Scientist: The target is an ester cyclase from Saccharothrix coeruleofusca: MAQPAVPSIVEGLTAGQREAVEKLYRGVAGEFDLLDEAVTPNWSDIPAAPGQAPGPDGVKPQFAKFHQVFQDVSVTIHEVVGANGRAAVRAEIRASFTGEWMGVVGTGRECVIPIHEFHHFDGDRIATSWHMEDWLGWLRQVGTTGFTIS

The starting nanobody, numbered sequentially, is: QVQLVESGGGLVQAGGSLRLSCAASGRGFSEIESGWFRQAPGKERESVAAIYVDDESRHYADSVKGRFTISRDNSKNTVYLQMNSLKPEDTAVYYCAAIFVNIRNPNDIRLYWGQGTQVTVSS

Predicted starting complex, target first:
Amino acid sequence: MAQPAVPSIVEGLTAGQREAVEKLYRGVAGEFDLLDEAVTPNWSDIPAAPGQAPGPDGVKPQFAKFHQVFQDVSVTIHEVVGANGRAAVRAEIRASFTGEWMGVVGTGRECVIPIHEFHHFDGDRIATSWHMEDWLGWLRQVGTTGFTIS
Amino acid sequence: QVQLVESGGGLVQAGGSLRLSCAASGRGFSEIESGWFRQAPGKERESVAAIYVDDESRHYADSVKGRFTISRDNSKNTVYLQMNSLKPEDTAVYYCAAIFVNIRNPNDIRLYWGQGTQVTVSS
């Protein structure tokens, strides 16, 4: 159920902060140059992948690797709640799984990965993000030749 | 990194029993779900049984219900498949599989497979 549109004060974000959130998720979906506008140069992406440097330059190789494995990536933002220079975001990634990820070789099956994230801002850019994805739910969607007894 | 090692396969006459074991080793990972699969010559791999660590619920393919029992010994990180009243159609390579999460990174969830153990049921 979508919530009705309300003024930005109820969401608790400035217009610039809202724009940064939108650019971040467009960056996840493949518009990597928008990451330079969305996050600070020393952006802390938590947890970081092994060897991931801070900032957009650190995450771009990770997103590129994701896009080699997943095709037709789209991101839907379902809810953004902001307060006191912070945002909580409920979103999802939809993609076709074609490569190899987490021990599974893709067959081209479409999958959905819910994501829940918290962000802290520095001005109108995101300085820190904590991310959590439903990888178990994804694994049960795509790792399923025979592993569906649940 | 996790390793899964199956044992207990072999040749048995119809009506007999075998107990398969799957021992997990690896530091820094926590098991979420374990299961047994089998693949007969010329057939696709199929699920046989699964056990969920969180609630200990157990699930079976219709073809093995009442004959096979999955169980887990948490102290040994070992999952068992007790196979009773074996039939020639149970002949297959049996694979252990398990889903693990990295305790230092909860987004690092992996599916691991064992090497397989042959079960042959002679008539």

Colleague: Every structure and outcome here is computed, and no affinity is measured.

Scientist: Do N to Q at position 107 and R to P at position 110 strengthen the nanobody's binding?

Colleague: No, predicted binding weakens. In CDR3, N107 hydrogen-bonds to the target's H131 and E133, while R110 rests against its M102. Glutamine reaches farther and proline restricts the backbone, but without a reliable pose, neither can be singled out.

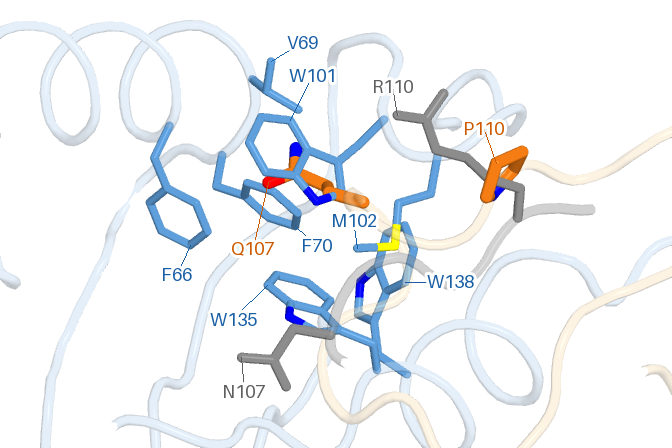
Changes at 107 and 110 on the earlier pose near target M102 and W135, with old side chains gray, new ones orange and target residues blue. These views use one predicted model apiece and draw its polar contacts as dashes; the text follows the consensus of the predictions, so the two can differ.

Scientist: Is E to H at position 33, with H to I at position 59, worth pursuing?

Colleague: No, it is predicted to bind worse, and its placement is uncertain. E33 in CDR1 forms a salt bridge with target R140, and H59 in CDR2 touches target I149. Losing the negative charge may matter.

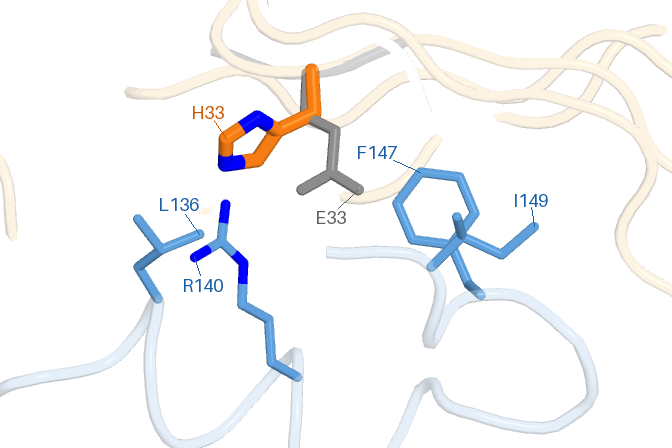
E to H at 33 on the earlier pose, near target R140 and F147.

Scientist: What is expected from E to M at position 33 and R to V at position 110?

Colleague: A decrease in affinity, with no dependable pose. Methionine cannot form the salt bridge, and valine may be too short to reach target M102.

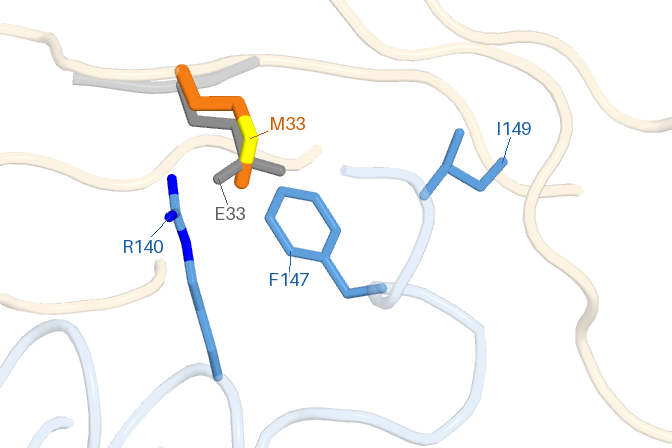
E to M at 33 on the earlier pose, near target R140 and F147.

Scientist: How do I to S at position 32 and I to V at position 109 affect affinity?

Colleague: They probably lower it. Both isoleucines contact the target's helical L136, and I109 also meets its W135. Smaller side chains may cover this hydrophobic patch poorly, though the new geometry is unresolved.

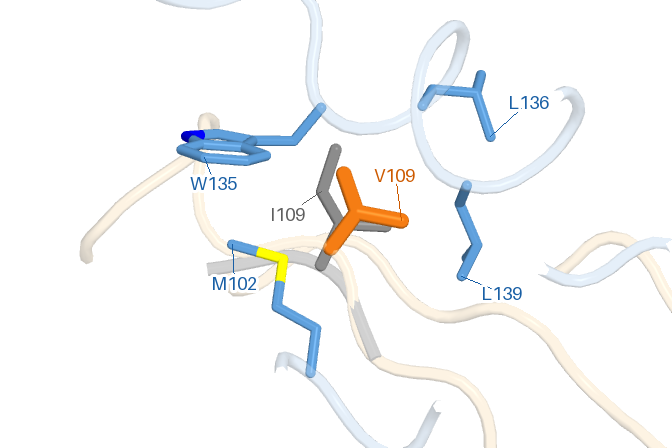
I to V at 109 on the earlier pose, near target W135 and L136.

Scientist: Do I to V at position 32 and E to F at position 33 improve binding?

Colleague: No, modelled binding weakens, without a convincing pose. Phenylalanine might suit E33's neighbor, target F147, but again removes the charge facing R140. Valine also offers less surface to target L136.

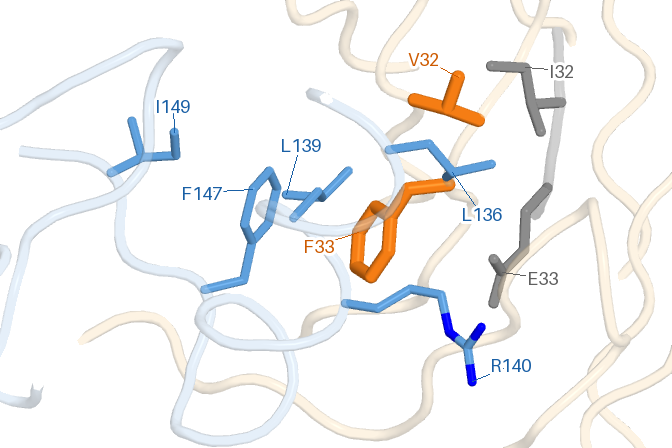
Changes at 32 and 33, near target L136, R140 and F147.

Scientist: Is G to V at position 35, with I to G at position 99, worth pursuing?

Colleague: No, it is predicted to bind worse, and no clear pose emerges. G35 in CDR1 only grazes target F147, whereas I99 in CDR3 nestles against target L136, L139 and F147. Glycine plausibly leaves a gap there.

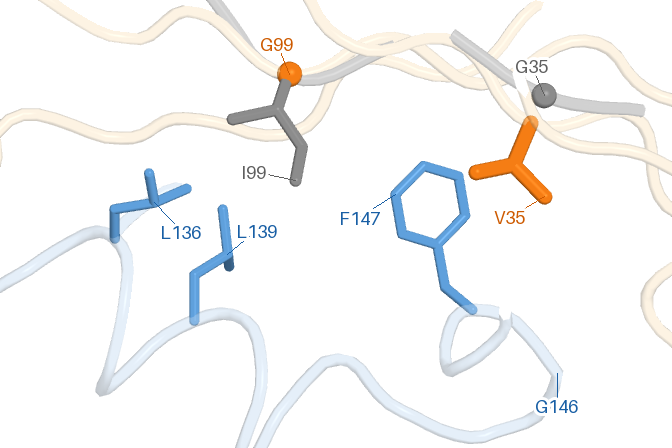
Changes at 35 and 99 on the earlier pose, near target L139 and F147.

Scientist: What is expected from G to H at position 35 and I to Q at position 99?

Colleague: Lower affinity, again with uncertain placement. Histidine may crowd the space beside target F147, and glutamine brings a polar amide to a hydrophobic patch. The starting design remains the incumbent.

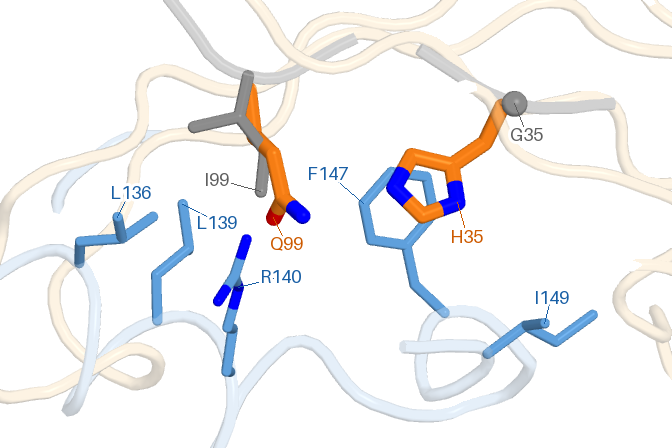
Changes at 35 and 99 on the earlier pose, near target L136, L139 and F147.

Scientist: How do D to F at position 108 and L to M at position 111 affect affinity?

Colleague: They probably raise it, making this the incumbent. M111 keeps the backbone hydrogen bond to target M102 and trades target L139 for V104 and T144, perhaps helped by its flexibility. Neither residue at 108 makes a consistent contact. The pose shifts: framework W113 gains a hydrogen bond to target G103's backbone, while the nanobody's E33 and F37 leave F147 and its S47 leaves I149. The changes share the credit.

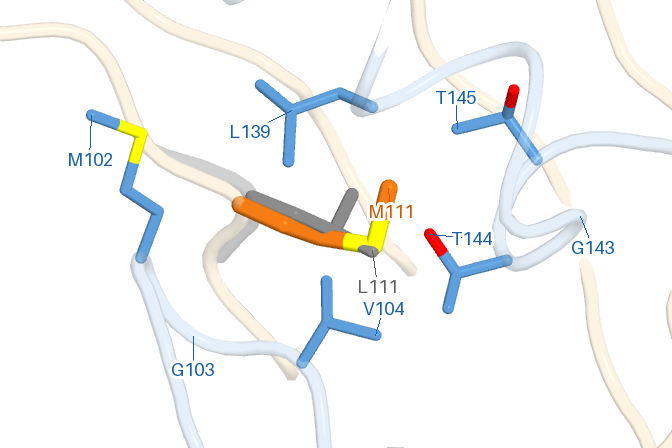
L to M at 111, near target M102, V104 and T144.

Scientist: Do A to G at position 50 and I to L at position 109 beat that incumbent?

Colleague: No, predicted binding weakens. Position 50 in CDR2 only brushes the target either way. Leucine adds target W135 to the contacts with L136 and L139, and a shifted pose restores packing on target F147 but separates M111 from target T144. The contacts don't clearly explain the decline.

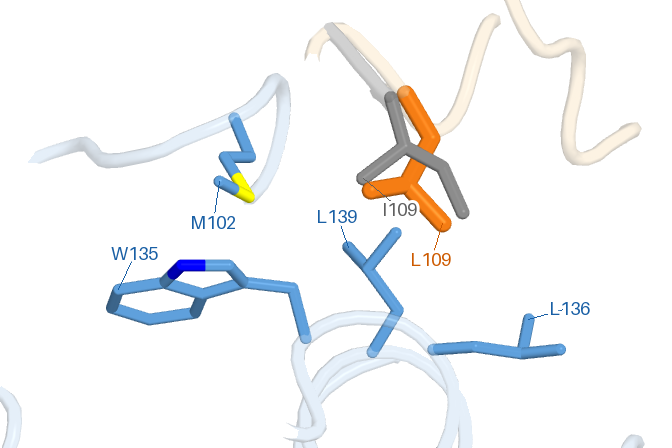
I to L at 109, near target W135, L136 and L139.

Scientist: Is A to I at position 50, with Y to M at position 52, worth pursuing?

Colleague: No, it is predicted to bind far worse, with no trustworthy pose. Isoleucine may be too bulky beside target T145. Methionine also replaces a CDR2 ring lying against target R140, so the cause is ambiguous.

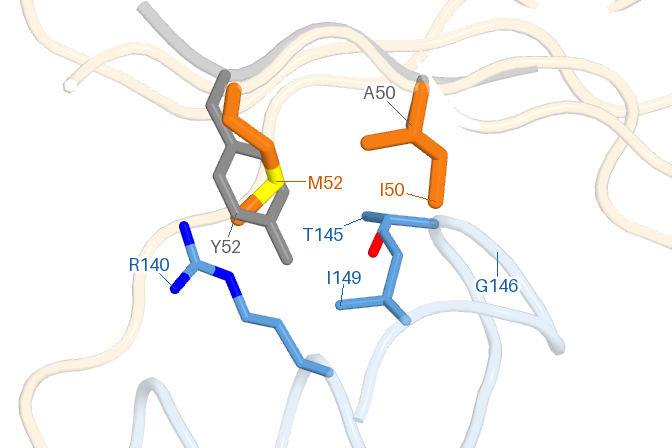
Changes at 50 and 52 on the earlier pose, near target R140 and T145.

Scientist: What is expected from I to F at position 99 and R to M at position 110?

Colleague: A large drop in affinity, and no settled pose. A rigid ring may not fit where I99 meets target L136 and L139. Methionine keeps much of R110's reach toward target M102 but lacks its charge.

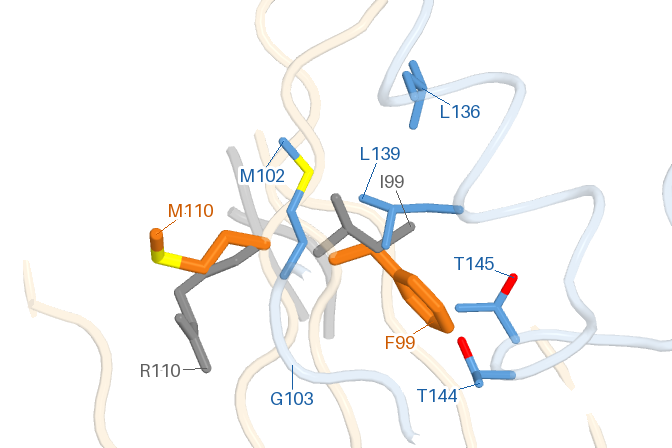
Changes at 99 and 110 on the earlier pose, near target M102, L136 and L139.

Scientist: How do Y to R at position 52 and I to Q at position 99 affect affinity?

Colleague: They probably lower it sharply. Arginine could repel target R140, and glutamine again puts polarity against the target's leucines. Both are inferences, since the pose is unreliable.

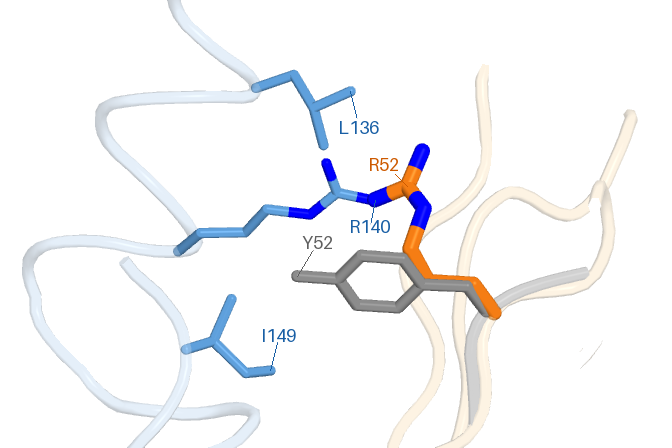
Y to R at 52 on the earlier pose, near target R140.

Scientist: Do N to Q at position 107 and I to P at position 109 strengthen binding?

Colleague: Yes, stronger binding is predicted, and both carry forward. N107 only skims target P47 and M132 in the incumbent; the longer glutamine presses against both and hydrogen-bonds to target H131's backbone. P109 keeps target L136 and L139 and adds W135, while F108 now meets target P47 and W135. Proline may hold the loop in a useful shape. The same glutamine appears in the losing first trial, so context seems to matter.

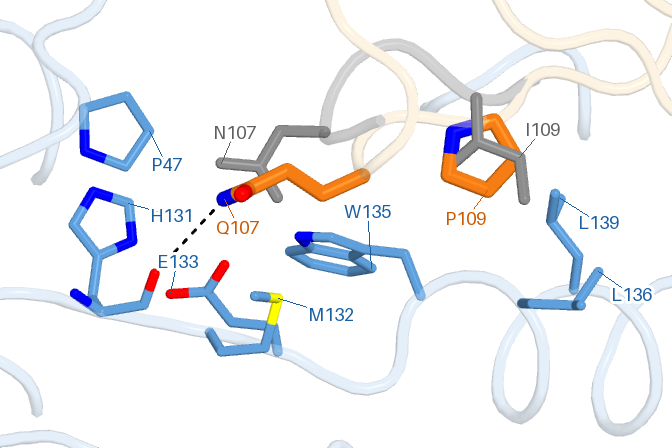
Changes at 107 and 109, near target P47, H131, M132 and W135.

Scientist: Is Y to E at position 52, with P to A at position 109, worth pursuing?

Colleague: No, it is predicted to bind far worse and lacks a credible pose. Glutamate could in principle pair with target R140, but alanine gives up proline's rigidity and some surface against target W135, L136 and L139. Either change could be responsible.

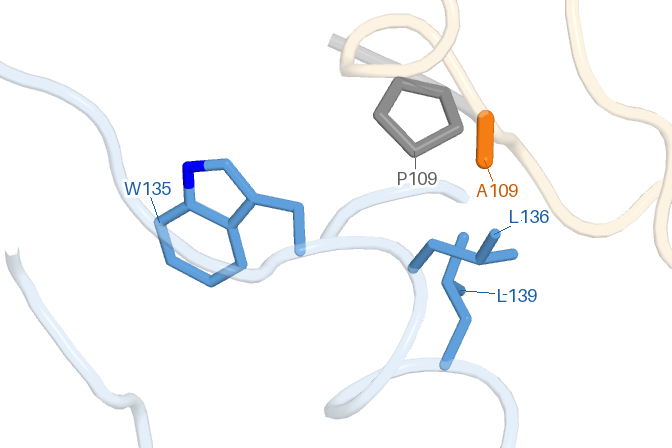
P to A at 109, near target W135, L136 and L139.

Scientist: What is expected from I to L at position 99 and Q to E at position 107?

Colleague: A steep fall in affinity, with the pose in doubt. Leucine branches differently against the target's leucines. Glutamate cannot donate a hydrogen bond to target H131's backbone and brings negative charge near target E133.

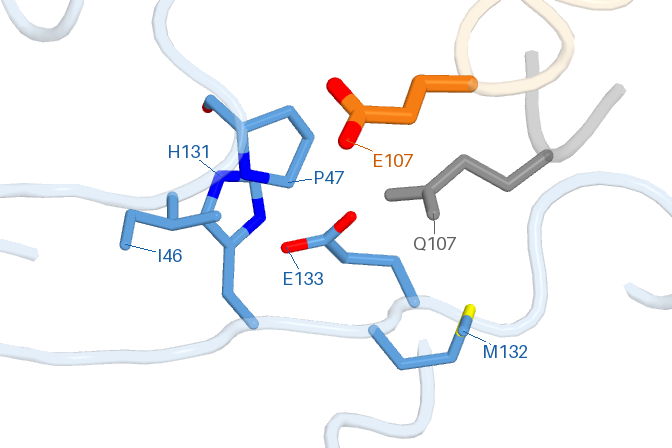
Q to E at 107 on the earlier pose, near target H131 and E133.

Scientist: How do E to D at position 33 and Y to Q at position 52 affect affinity?

Colleague: They probably raise it, and both are kept. The shorter D33 retains the salt bridge, packs against target R140 and adds a hydrogen bond to target T144. Q52 makes only glancing contact with R140, so tyrosine's ring appears dispensable here. Their separate contributions are unknown.

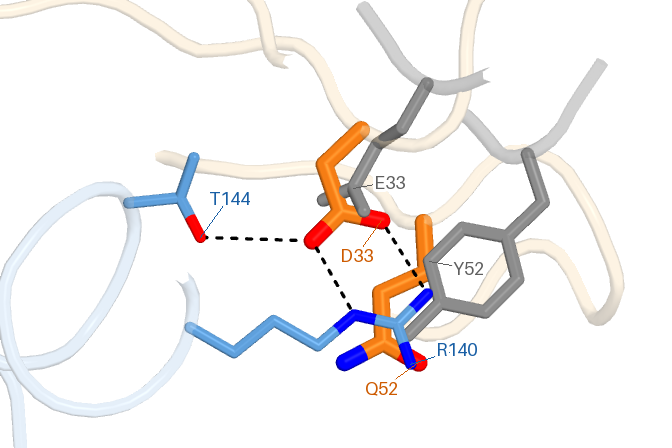
Changes at 33 and 52, near target R140 and T144.

Scientist: Which design is best overall?

Colleague: This last one, carrying D33, Q52, Q107, F108, P109 and M111. It is predicted to bind far better than the start, with moderate confidence in the interface: QVQLVESGGGLVQAGGSLRLSCAASGRGFSEIDSGWFRQAPGKERESVAAIQVDDESRHYADSVKGRFTISRDNSKNTVYLQMNSLKPEDTAVYYCAAIFVNIRNPQFPRMYWGQGTQVTVSS

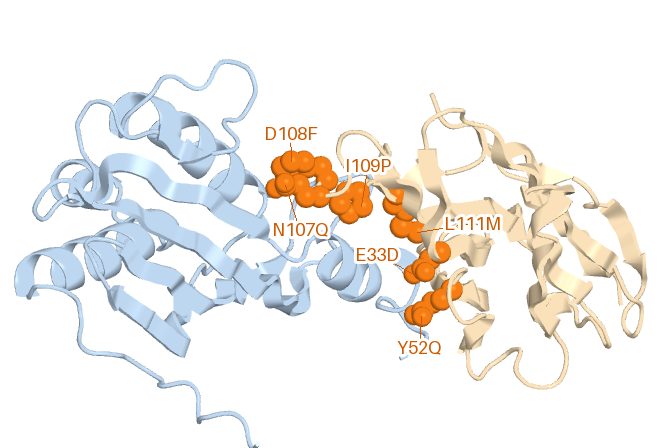
The final complex, with target pale blue, binder pale orange and changed side chains as orange spheres.

Scientist: What does this target want from a binder?

Colleague: The predictions favor hydrophobic cover for the target's W135, L136 and L139, supplied by the binder's I32, I99, F108 and P109. They favor an acidic side chain at 33 facing target R140, and a neutral amide at 107 beside target P47 and M132. Along the target's M102 to V104 loop, they favor R110, a flexible hydrophobic M111 that keeps its backbone hydrogen bond, and W113 as a hydrogen-bond donor.

They disfavor losing the acid at 33, replacing I99 or R110, shrinking 32, enlarging 35, or putting charge at 52 or 107. Because every trial pairs its changes, these preferences describe combinations more firmly than individual residues.